Client: The target is a probable nicotinate-nucleotide adenylyltransferase from a Poribacteria bacterium.

Target sequence: MGGTFNPPHIAHLICAEEVYELFKFDKALFIPCARPPHKNNNEIIDANHRYNMTILATEDNPHFEVSRIELDRPGRSYTIETVKELKQLYGSDVEIYWIVGADAILEMPSWKNIDKLLEICSFIGINRPGYDISYANEKILKKIHIVDVTNVDISSSDIRQRIRQGKSIKYLVPSSVESYIYENGLYK

Starting minibinder: EREFGAGSDGDFFTVVFYIRDEKNKQKARMYLLMSYFKVLIKRLKRRGKDASEYEELLKKYRELYKKEDDKLKKLIPELKRVIEELEKEEEKN

Predicted complex (target, then binder):
């Protein structure tokens, strides 16, 4: 499943750029999800807004692309379906890599169909303070590229809270995203 | 039990990358092996064992990784064998 990007922010961009540089990837694909599976409150805005903001956040970077693959899919979106569609788009000879956080790595053994998913794509684990991934399942660790990135403590939830409180979000998001949020009255 | 992305947080971040070039695939594969080797070394040290030889090997492989894109094919099997030896040590102890 693709990312929420509600809104996209600077820490997202830093992480993607640094990972891109480590592995000489062809492209970094930002894939906004249509309906995040466990969002039960009122904080997920319309997918078209999230897509538009993600475009604005990435448009000046020639190796970042935004894909509508999950937005254009009817019904629920699953990662294995997204991987299959990406291989159809870019050729069966590509290797697909996904970013996950250190907390997700510790939970991956419990994911449904994890063995199949590891057969068809690879994962890049982002190392985070407070998580010791050496305790993770060995089967998972053999398949995950653990990387350190510049760790910037920015979250979409904190940005949304600042907006409700009338606080500045300057420099937490790209200026074009900030303008888009205000012009559309988002997150109030 | 869970599907990917069904975790506790409502703000899920992921980005997808792809590699087509075979030399770049080998670079990513070598990085994977070095990352896993580092975790195994950390586990060995947590058990109170001397890991200094493995730490020196990891440093050597990291230096070679930075310099030698064309030679990664030779380094990958070598590091796999080192990893297998370390895995056997962990199983015994």
């Amino acid at each position: 499943m693709g990312g929420t990007f509600n809104p996209p922010h600077i820490a997202h961009l830093i992480c993607a750029e640094e990972v891109y540089e480590l592995f000489k990837f062809d492209k970094a694909l930002f894939i906004p999800c249509a309906r995040p599976p466990h969002k039960n409150n009122n904080e997920i805005i319309d997918a078209n807004h999230r897509y538009n903001m993600t475009i604005l956040a990435t448009e000046d970077n020639p190796h970042f692309e935004v894909s509508r693959i999950e937005l254009d899919r009817p019904g629920r979106s699953y990662t294995i379906e997204t991987v299959k569609e990406l291989k159809q788009l870019y050729g069966s000879d590509v290797e697909i890599y996904w970013i996950v956080g250190a907390d997700a790595i510790l939970e991956m053994p419990s994911w449904k169909n994890i063995d199949k998913l590891l057969e068809i794509c690879s994962f890049i684990g982002i190392n985070r303070p407070g998580y010791d991934i050496s305790y993770a399942n060995e089967k998972i660790l053999k398949k995950i590229h653990i990387v350190d990135v510049t760790n910037v403590d920015i979250s979409s939830s904190d940005i949304r809270q600042r907006i409700r409180q009338g606080k500045s979000i300057k420099y937490l998001v790209p200026s074009s995203v900030e303008s888009y949020i205000y012009e559309n009255g988002l997150y109030k | 039990e869970r599907e990917f992305g069904a975790g506790s947080d409502g703000d899920f971040f992921t980005v997808v990358f792809y590699i087509r070039d075979e030399k770049n695939k080998q670079k990513a594969r070598m990085y994977l092996l070095m990352s896993y080797f580092k975790v195994l070394i950390k586990r060995l040290k947590r058990r109170g064992k001397d890991a200094s030889e493995y730490e020196e090997l990891l440093k050597k492989y990291r230096e070679l990784y930075k310099k030698e894109d064309d030679k990664l094919k030779k380094l990958i099997p070598e590091l796999k064998r080192v990893i297998e030896e370390l895995e056997k040590e962990e199983e015994k102890n």

Consultant: Every structure and effect on binding discussed here comes from computation, not experiment.

Client: What do the binder substitutions Gly5Ser, Lys27Arg and Leu32Lys do to affinity?

Consultant: They raise predicted affinity, making this design the current lead. Loop residue Ser5 now rests against target Pro37. On the first helix, Arg27 only grazes the target, while Lys32 keeps most of leucine's packing. Binder Lys38 also gains a salt bridge to target Asp148. No single substitution can take the credit.

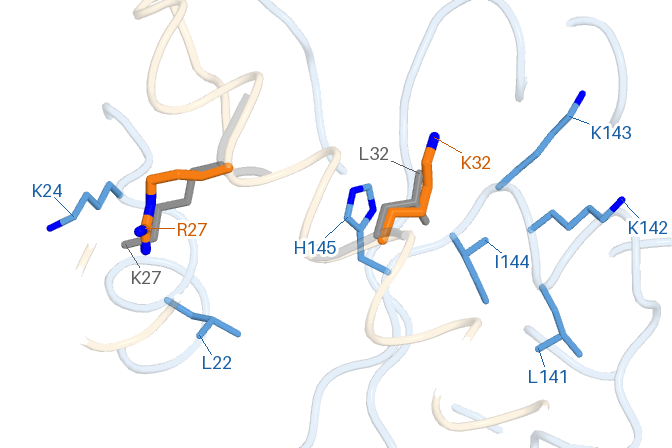
Leu32Lys and Lys27Arg near target Leu22, Lys24 and His145, with old side chains gray, new ones orange and target residues blue. Each close-up shows one of several predicted models, with close polar atoms joined by dashes; the text counts only contacts that most of the models share.

Client: Can Ile19Tyr, Ala28Asn and Arg43Val be regarded as beneficial?

Consultant: No, they are predicted to be highly detrimental. On the binder's strand, Ile19 lies against target Phe25 and Tyr97 and pairs with Glu95's backbone. Tyrosine loses all this, perhaps through excess bulk, and the binder shifts. Asn28 stays against target Phe23, while Val43 gives up arginine's polar contacts.

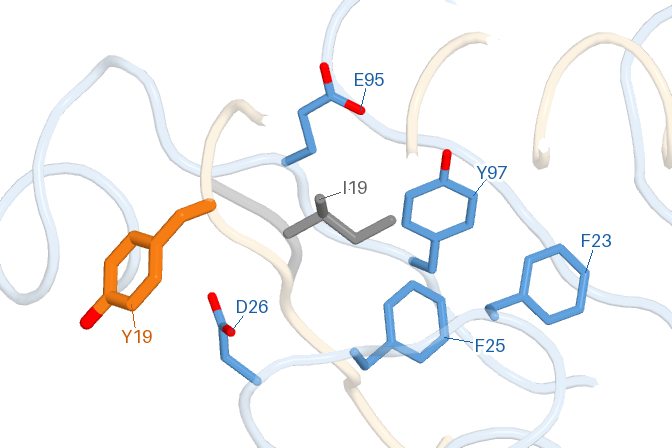
Ile19Tyr beside target Phe25, Asp26 and Tyr97.

Client: Do Glu1Gln, Arg2Lys and Ser8Ala make the binder less effective?

Consultant: No, predicted binding is about equal, so the current lead stays. In the opening loop, Lys2 gains a salt bridge to target Glu107, while Ala8 lacks the hydroxyl that bonds to target Asp103. These changes may offset each other.

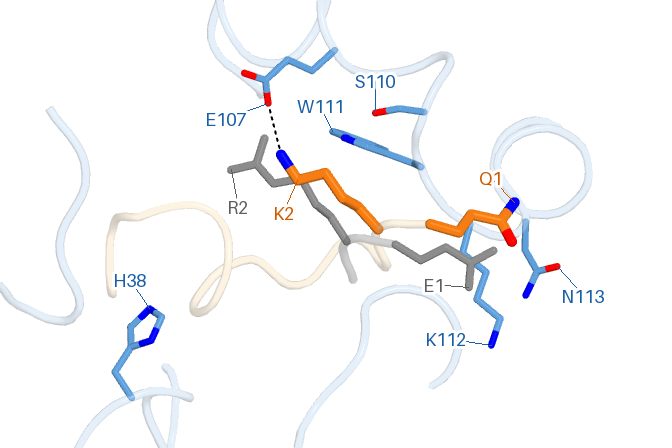
Arg2Lys and Glu1Gln near target Glu107, Ser110 and Lys112.

Client: After Glu1Ser, Arg43Lys and Glu68Ile, how well does it bind?

Consultant: About as well as before, by prediction, so none is kept. Binder positions 43 and 68 lose salt bridges to target Glu138 and Lys24 respectively, suggesting that neither pairing is essential.

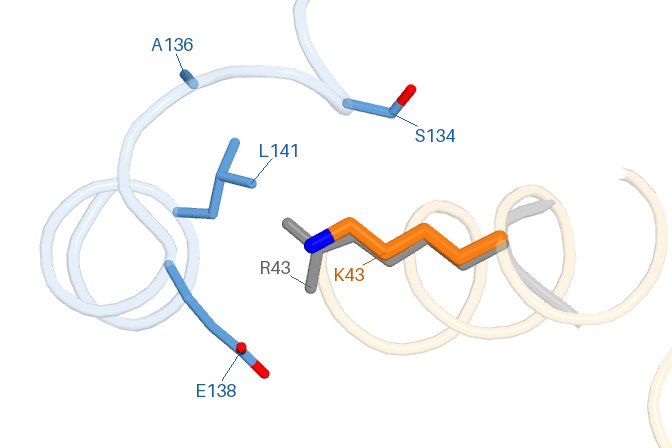
Arg43Lys beside target Ser134, Ala136 and Glu138.

Client: What do Phe12Trp, Phe17Ile and Ser35Trp do to affinity?

Consultant: They sharply reduce predicted affinity. Strand residue Phe17 sits among target Ala16, Val19, Tyr20 and Phe25; the smaller isoleucine no longer reaches Ala16. Trp12 loses phenylalanine's packing, and Trp35 trades a hydrogen bond to target Ile146's backbone for bulky nonpolar contact. This round cannot separate their effects.

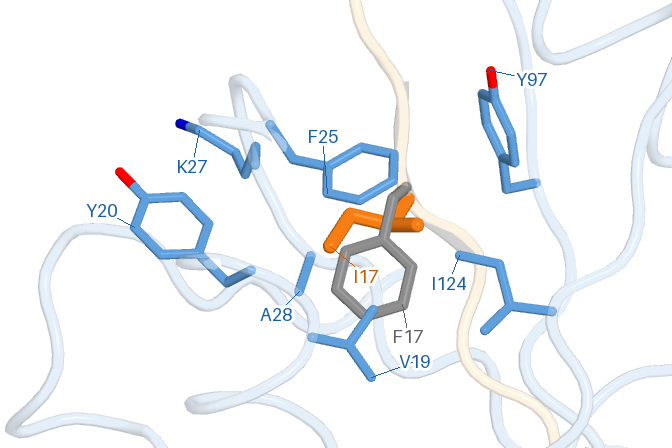
Phe17Ile among target Val19, Tyr20 and Phe25.

Client: Are Gly7Tyr, Phe17Met and Ala28Tyr beneficial for engaging the target?

Consultant: No, they are modelled as detrimental. Tyr7 reaches target Met1, and Met17 keeps phenylalanine's partners. Tyr28 adds packing but loses alanine's backbone bond to target His145, and nearby helix contacts disappear. A large ring may keep the helix from seating closely.

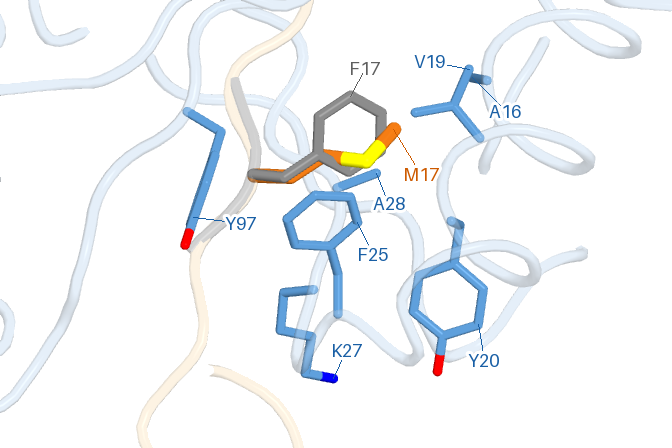
Phe17Met among target Ala16, Tyr20 and Phe25.

Client: Do Tyr31Phe, Lys32Arg and Tyr36Met weaken binding?

Consultant: No, computed binding is much the same, and the current lead stands. Both helix tyrosines lose hydrogen bonds, but Phe31 still covers target Leu22 and Phe23, and Met36 still meets target Leu141. Arg32 adds a bond to target Lys142's backbone. Packing may matter more here than the hydroxyls.

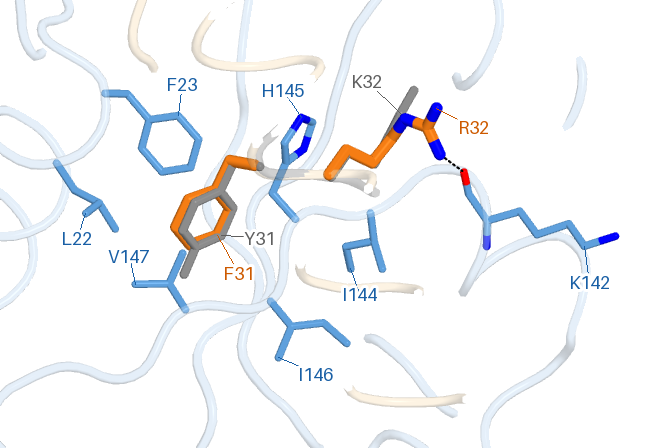
Tyr31Phe and Lys32Arg near target Phe23, Lys142 and His145.

Client: How well does it bind with Phe4Ile, Asp9Gln and Tyr18Arg?

Consultant: Far less well, according to the prediction. Strand residue Tyr18 lies against target Leu29, Tyr90 and Val94. Arginine loses that packing and the backbone pairing with target Asp26, plausibly because a flexible, charged chain replaces a ring poorly. Ile4 also loses phenylalanine's hydrophobic contacts.

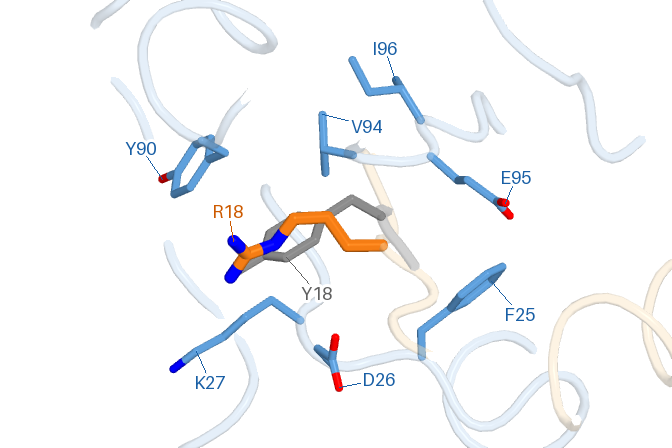
Tyr18Arg beside target Asp26, Tyr90 and Val94.

Client: What happens to affinity with Asn24Tyr, Lys32Trp and Glu68Asn?

Consultant: It is predicted to fall. Target Lys24 loses both a hydrogen bond from binder Asn24 and the salt bridge that seemed dispensable earlier. Trp32 moves its packing from target Lys143 and Ile144 toward Lys142. The added bulk may disturb the helix's fit.

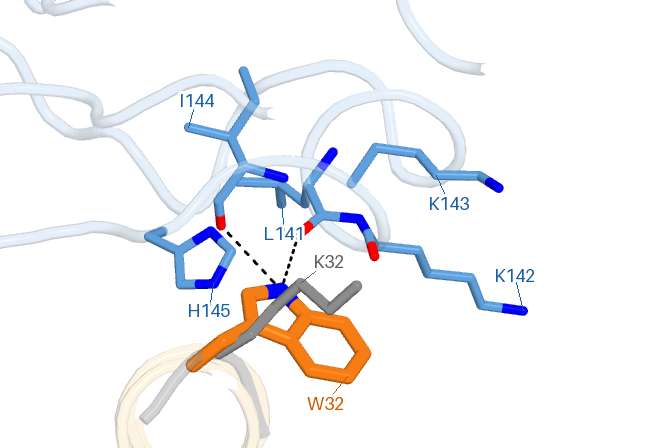
Lys32Trp alongside target Leu141 through His145.

Client: Can Phe12Trp, Thr14Gln and Val39Ile be considered beneficial?

Consultant: No, they are predicted to be inconsequential and are not kept. Gln14 adds a hydrogen bond to target Glu70, Trp12 exchanges hydrophobic partners for target Arg128, and Ile39 loses target Leu141. Tolerance of Trp12 suggests the earlier drop involving it owes more to Phe17Ile or Ser35Trp.

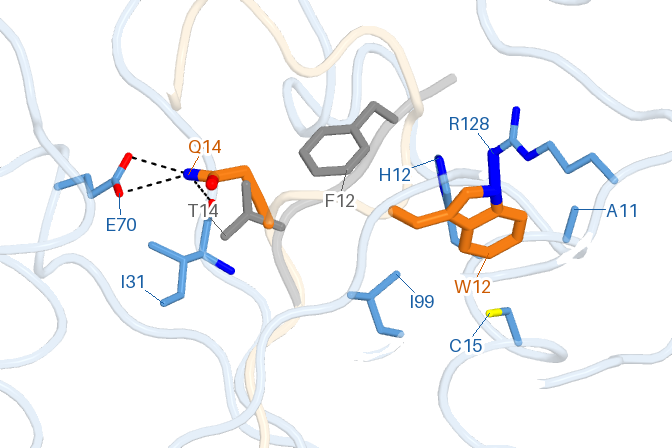
Thr14Gln and Phe12Trp near target Ile31, Glu70 and Arg128.

Client: Do Glu1Asp, Phe4Tyr and Phe12Trp render the binder less effective?

Consultant: No, it is modelled as about equally effective, leaving the current lead in place. Trp12 keeps contact with target Ile99 and Val100. Tyr4 loses phenylalanine's packing around target Trp111 and Phe123 without evident cost, which points toward Tyr18Arg in the round containing Phe4Ile.

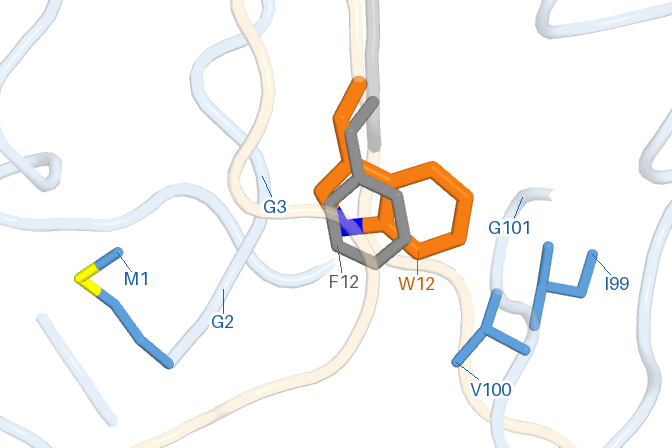
Phe12Trp beside target Ile99, Val100 and Gly101.

Client: After Phe12Ala, Arg20Glu and Arg29Met, how well does it bind?

Consultant: It is expected to bind much less well. Binder Arg20, just past the strand, and Arg29, on the helix, form salt bridges with target Asp93 and Glu95. Both vanish, and glutamate probably suits this acidic patch poorly. Ala12 also loses the ring's hydrophobic packing.

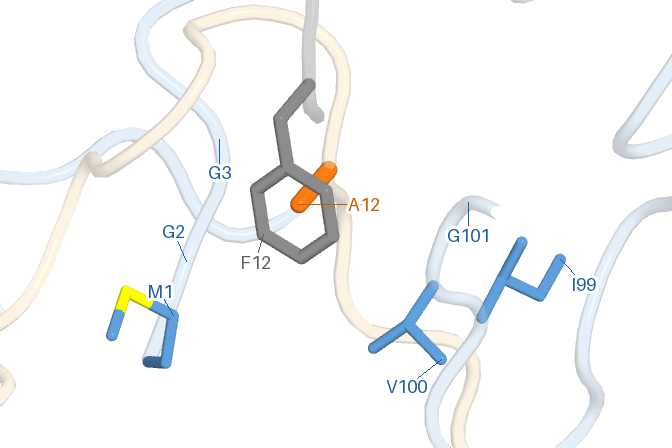
Phe12Ala near target Met1, Ile99 and Val100.

Client: What do Thr14Ile, Arg20Ala and Lys32Ser do to affinity?

Consultant: They greatly reduce computed affinity. Ile14 loses threonine's hydrogen bonds to target Gly3 and Ile31, and Ser32 retains only target His145. Ala20 makes no lasting contact, and binder Arg29 loses its salt bridge too, again hinting that the acidic patch matters.

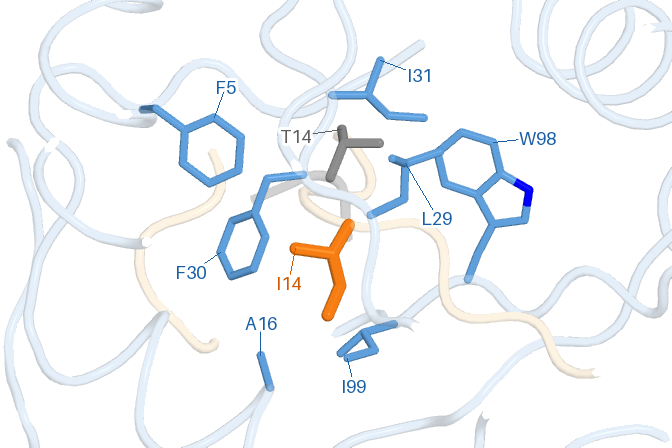
Thr14Ile among target Phe5, Ile31 and Trp98.

Client: Are Asp11Asn, Val16Ala and Ile19Val beneficial for engagement?

Consultant: Yes, they are predicted to be beneficial, and this becomes the current lead. The binder shifts, with Asn11 bonding through its backbone to target Thr79, whereas aspartate sat by target His12 and Ser156. Binder Phe13 moves onto target Thr79, Trp98 and Val100. Ala16 sheds some packing, but both it and Val19 preserve the strand's backbone pairing. Smaller side chains may permit the rearrangement, though no substitution is isolated.

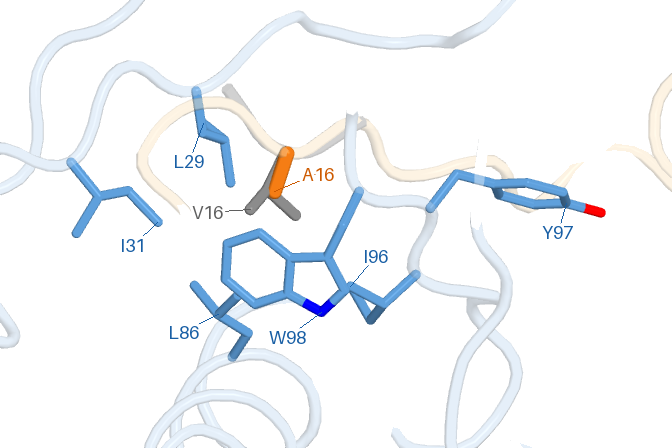
Val16Ala near target Leu29, Ile31 and Trp98.

Client: Do Arg2Glu, Asp9Asn and Lys25Ser make binding less effective?

Consultant: Yes, far less effective in the prediction. Arg2 now pairs with target Asp103 and Glu107; glutamate loses both, plausibly through repulsion. Asn9 leaves target Lys112, Ser25 switches its hydrogen bond from target Asp93 to Glu95, and binder Asn11 detaches from target Thr79.

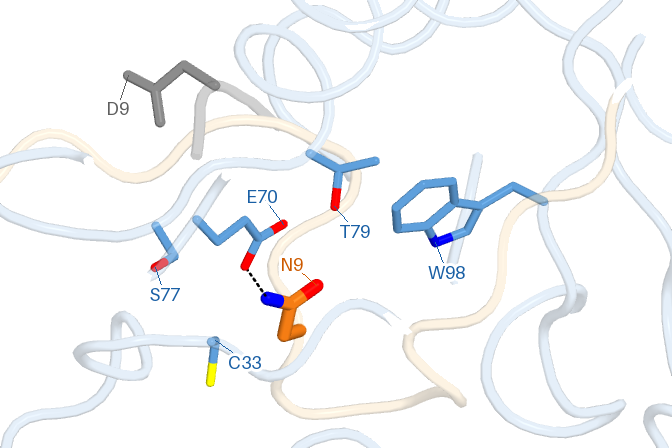
Asp9Asn, with the old binder laid onto the new pose, near target Ser77, Thr79 and Trp98.

Client: How well does it bind after Glu3Arg, Tyr18Arg and Arg29His?

Consultant: Much less well, as modelled. Arg3 loses hydrogen bonds to target Gly3 and His12, Arg18 loses packing with target Leu29 and Val94, and His29 fails to keep the bridge to target Glu95. The binder also shifts. Arginine again looks unsuitable at position 18, though any of the three may contribute.

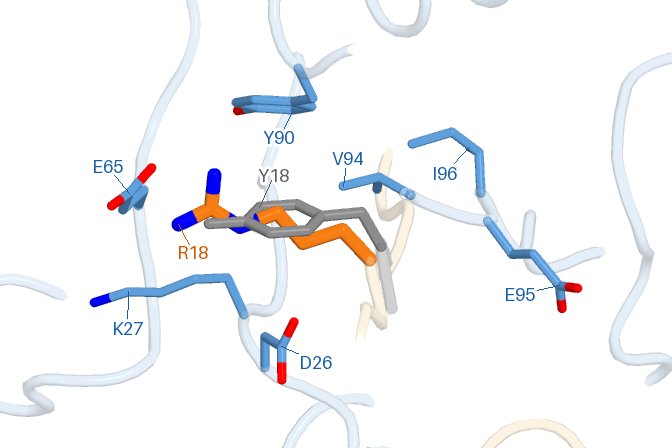
Tyr18Arg among target Lys27, Tyr90 and Val94.

Client: How do Phe12Ile, Arg27Tyr and Tyr65Met affect affinity?

Consultant: Predicted affinity drops steeply. Ile12 loses the ring's contacts with target Pro37 and Ser77, and its loop neighbours leave target Thr79 as the binder shifts. Tyr27 keeps arginine's partners, but Met65, on the second helix, loses target Leu22. Either lost ring may help hold this arrangement.

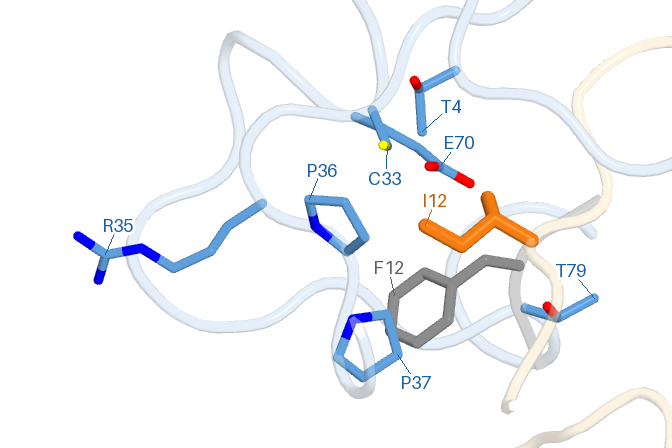
Phe12Ile near target Pro36, Pro37 and Thr79.

Client: Can Tyr31Trp, Lys32Gly and Tyr36Asp be regarded as beneficial?

Consultant: No, they are computed to be detrimental. Trp31 loses target His145 through Val147, Gly32 has no side chain to pack, and Asp36 leaves target Glu138, Leu141 and Lys142. The binder shifts, perhaps because its helix has less grip and glycine favors helices poorly.

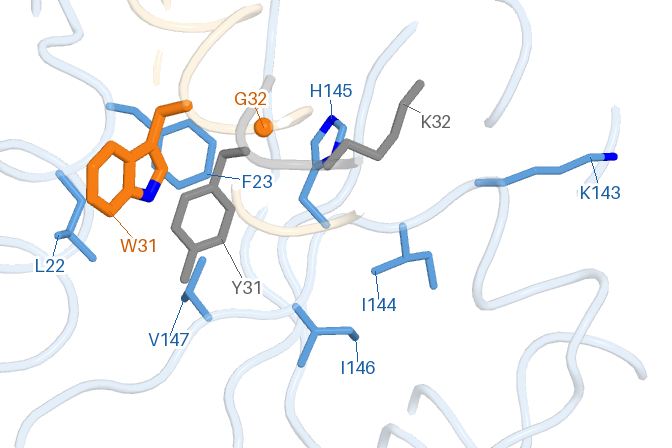
Tyr31Trp and Lys32Gly near target Phe23, His145 and Val147.

Client: Which design is best overall?

Consultant: The one carrying Gly5Ser, Asp11Asn, Val16Ala, Ile19Val, Lys27Arg and Leu32Lys. It is predicted to bind far better than the start, with a confidently modelled interface.

Final sequence: EREFSAGSDGNFFTVAFYVRDEKNKQRARMYKLMSYFKVLIKRLKRRGKDASEYEELLKKYRELYKKEDDKLKKLIPELKRVIEELEKEEEKN

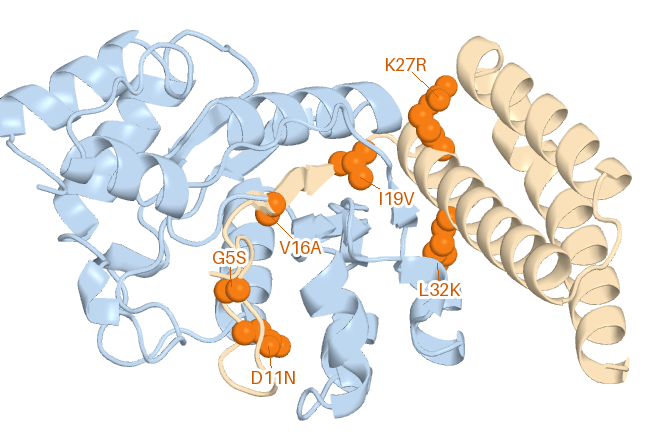
The final complex, with the target pale blue, the binder pale orange and side chains differing from the start as orange spheres.

Client: What does this target want from a binder?

Consultant: The predictions favor a backbone-paired strand at binder positions 15 to 19, with rings at 17 and 18 and compact nonpolar residues at 16 and 19. In the preceding loop, they favor Asn11 beside hydrophobic Phe12 and Phe13. Positive side chains suit positions 2, 20 and 29, facing target Asp103 and Glu107, Asp93, and Glu95 respectively. Along the helix, they favor small residues at 28 and 35, tyrosine or phenylalanine at 31, lysine or arginine at 32, and nonpolar bulk at 36.

They disfavor arginine at 18, acids at 2 or 20, large rings at 19, 28 or 35, and removing the ring at 12. Because the substitutions come in groups, each preference remains an inference.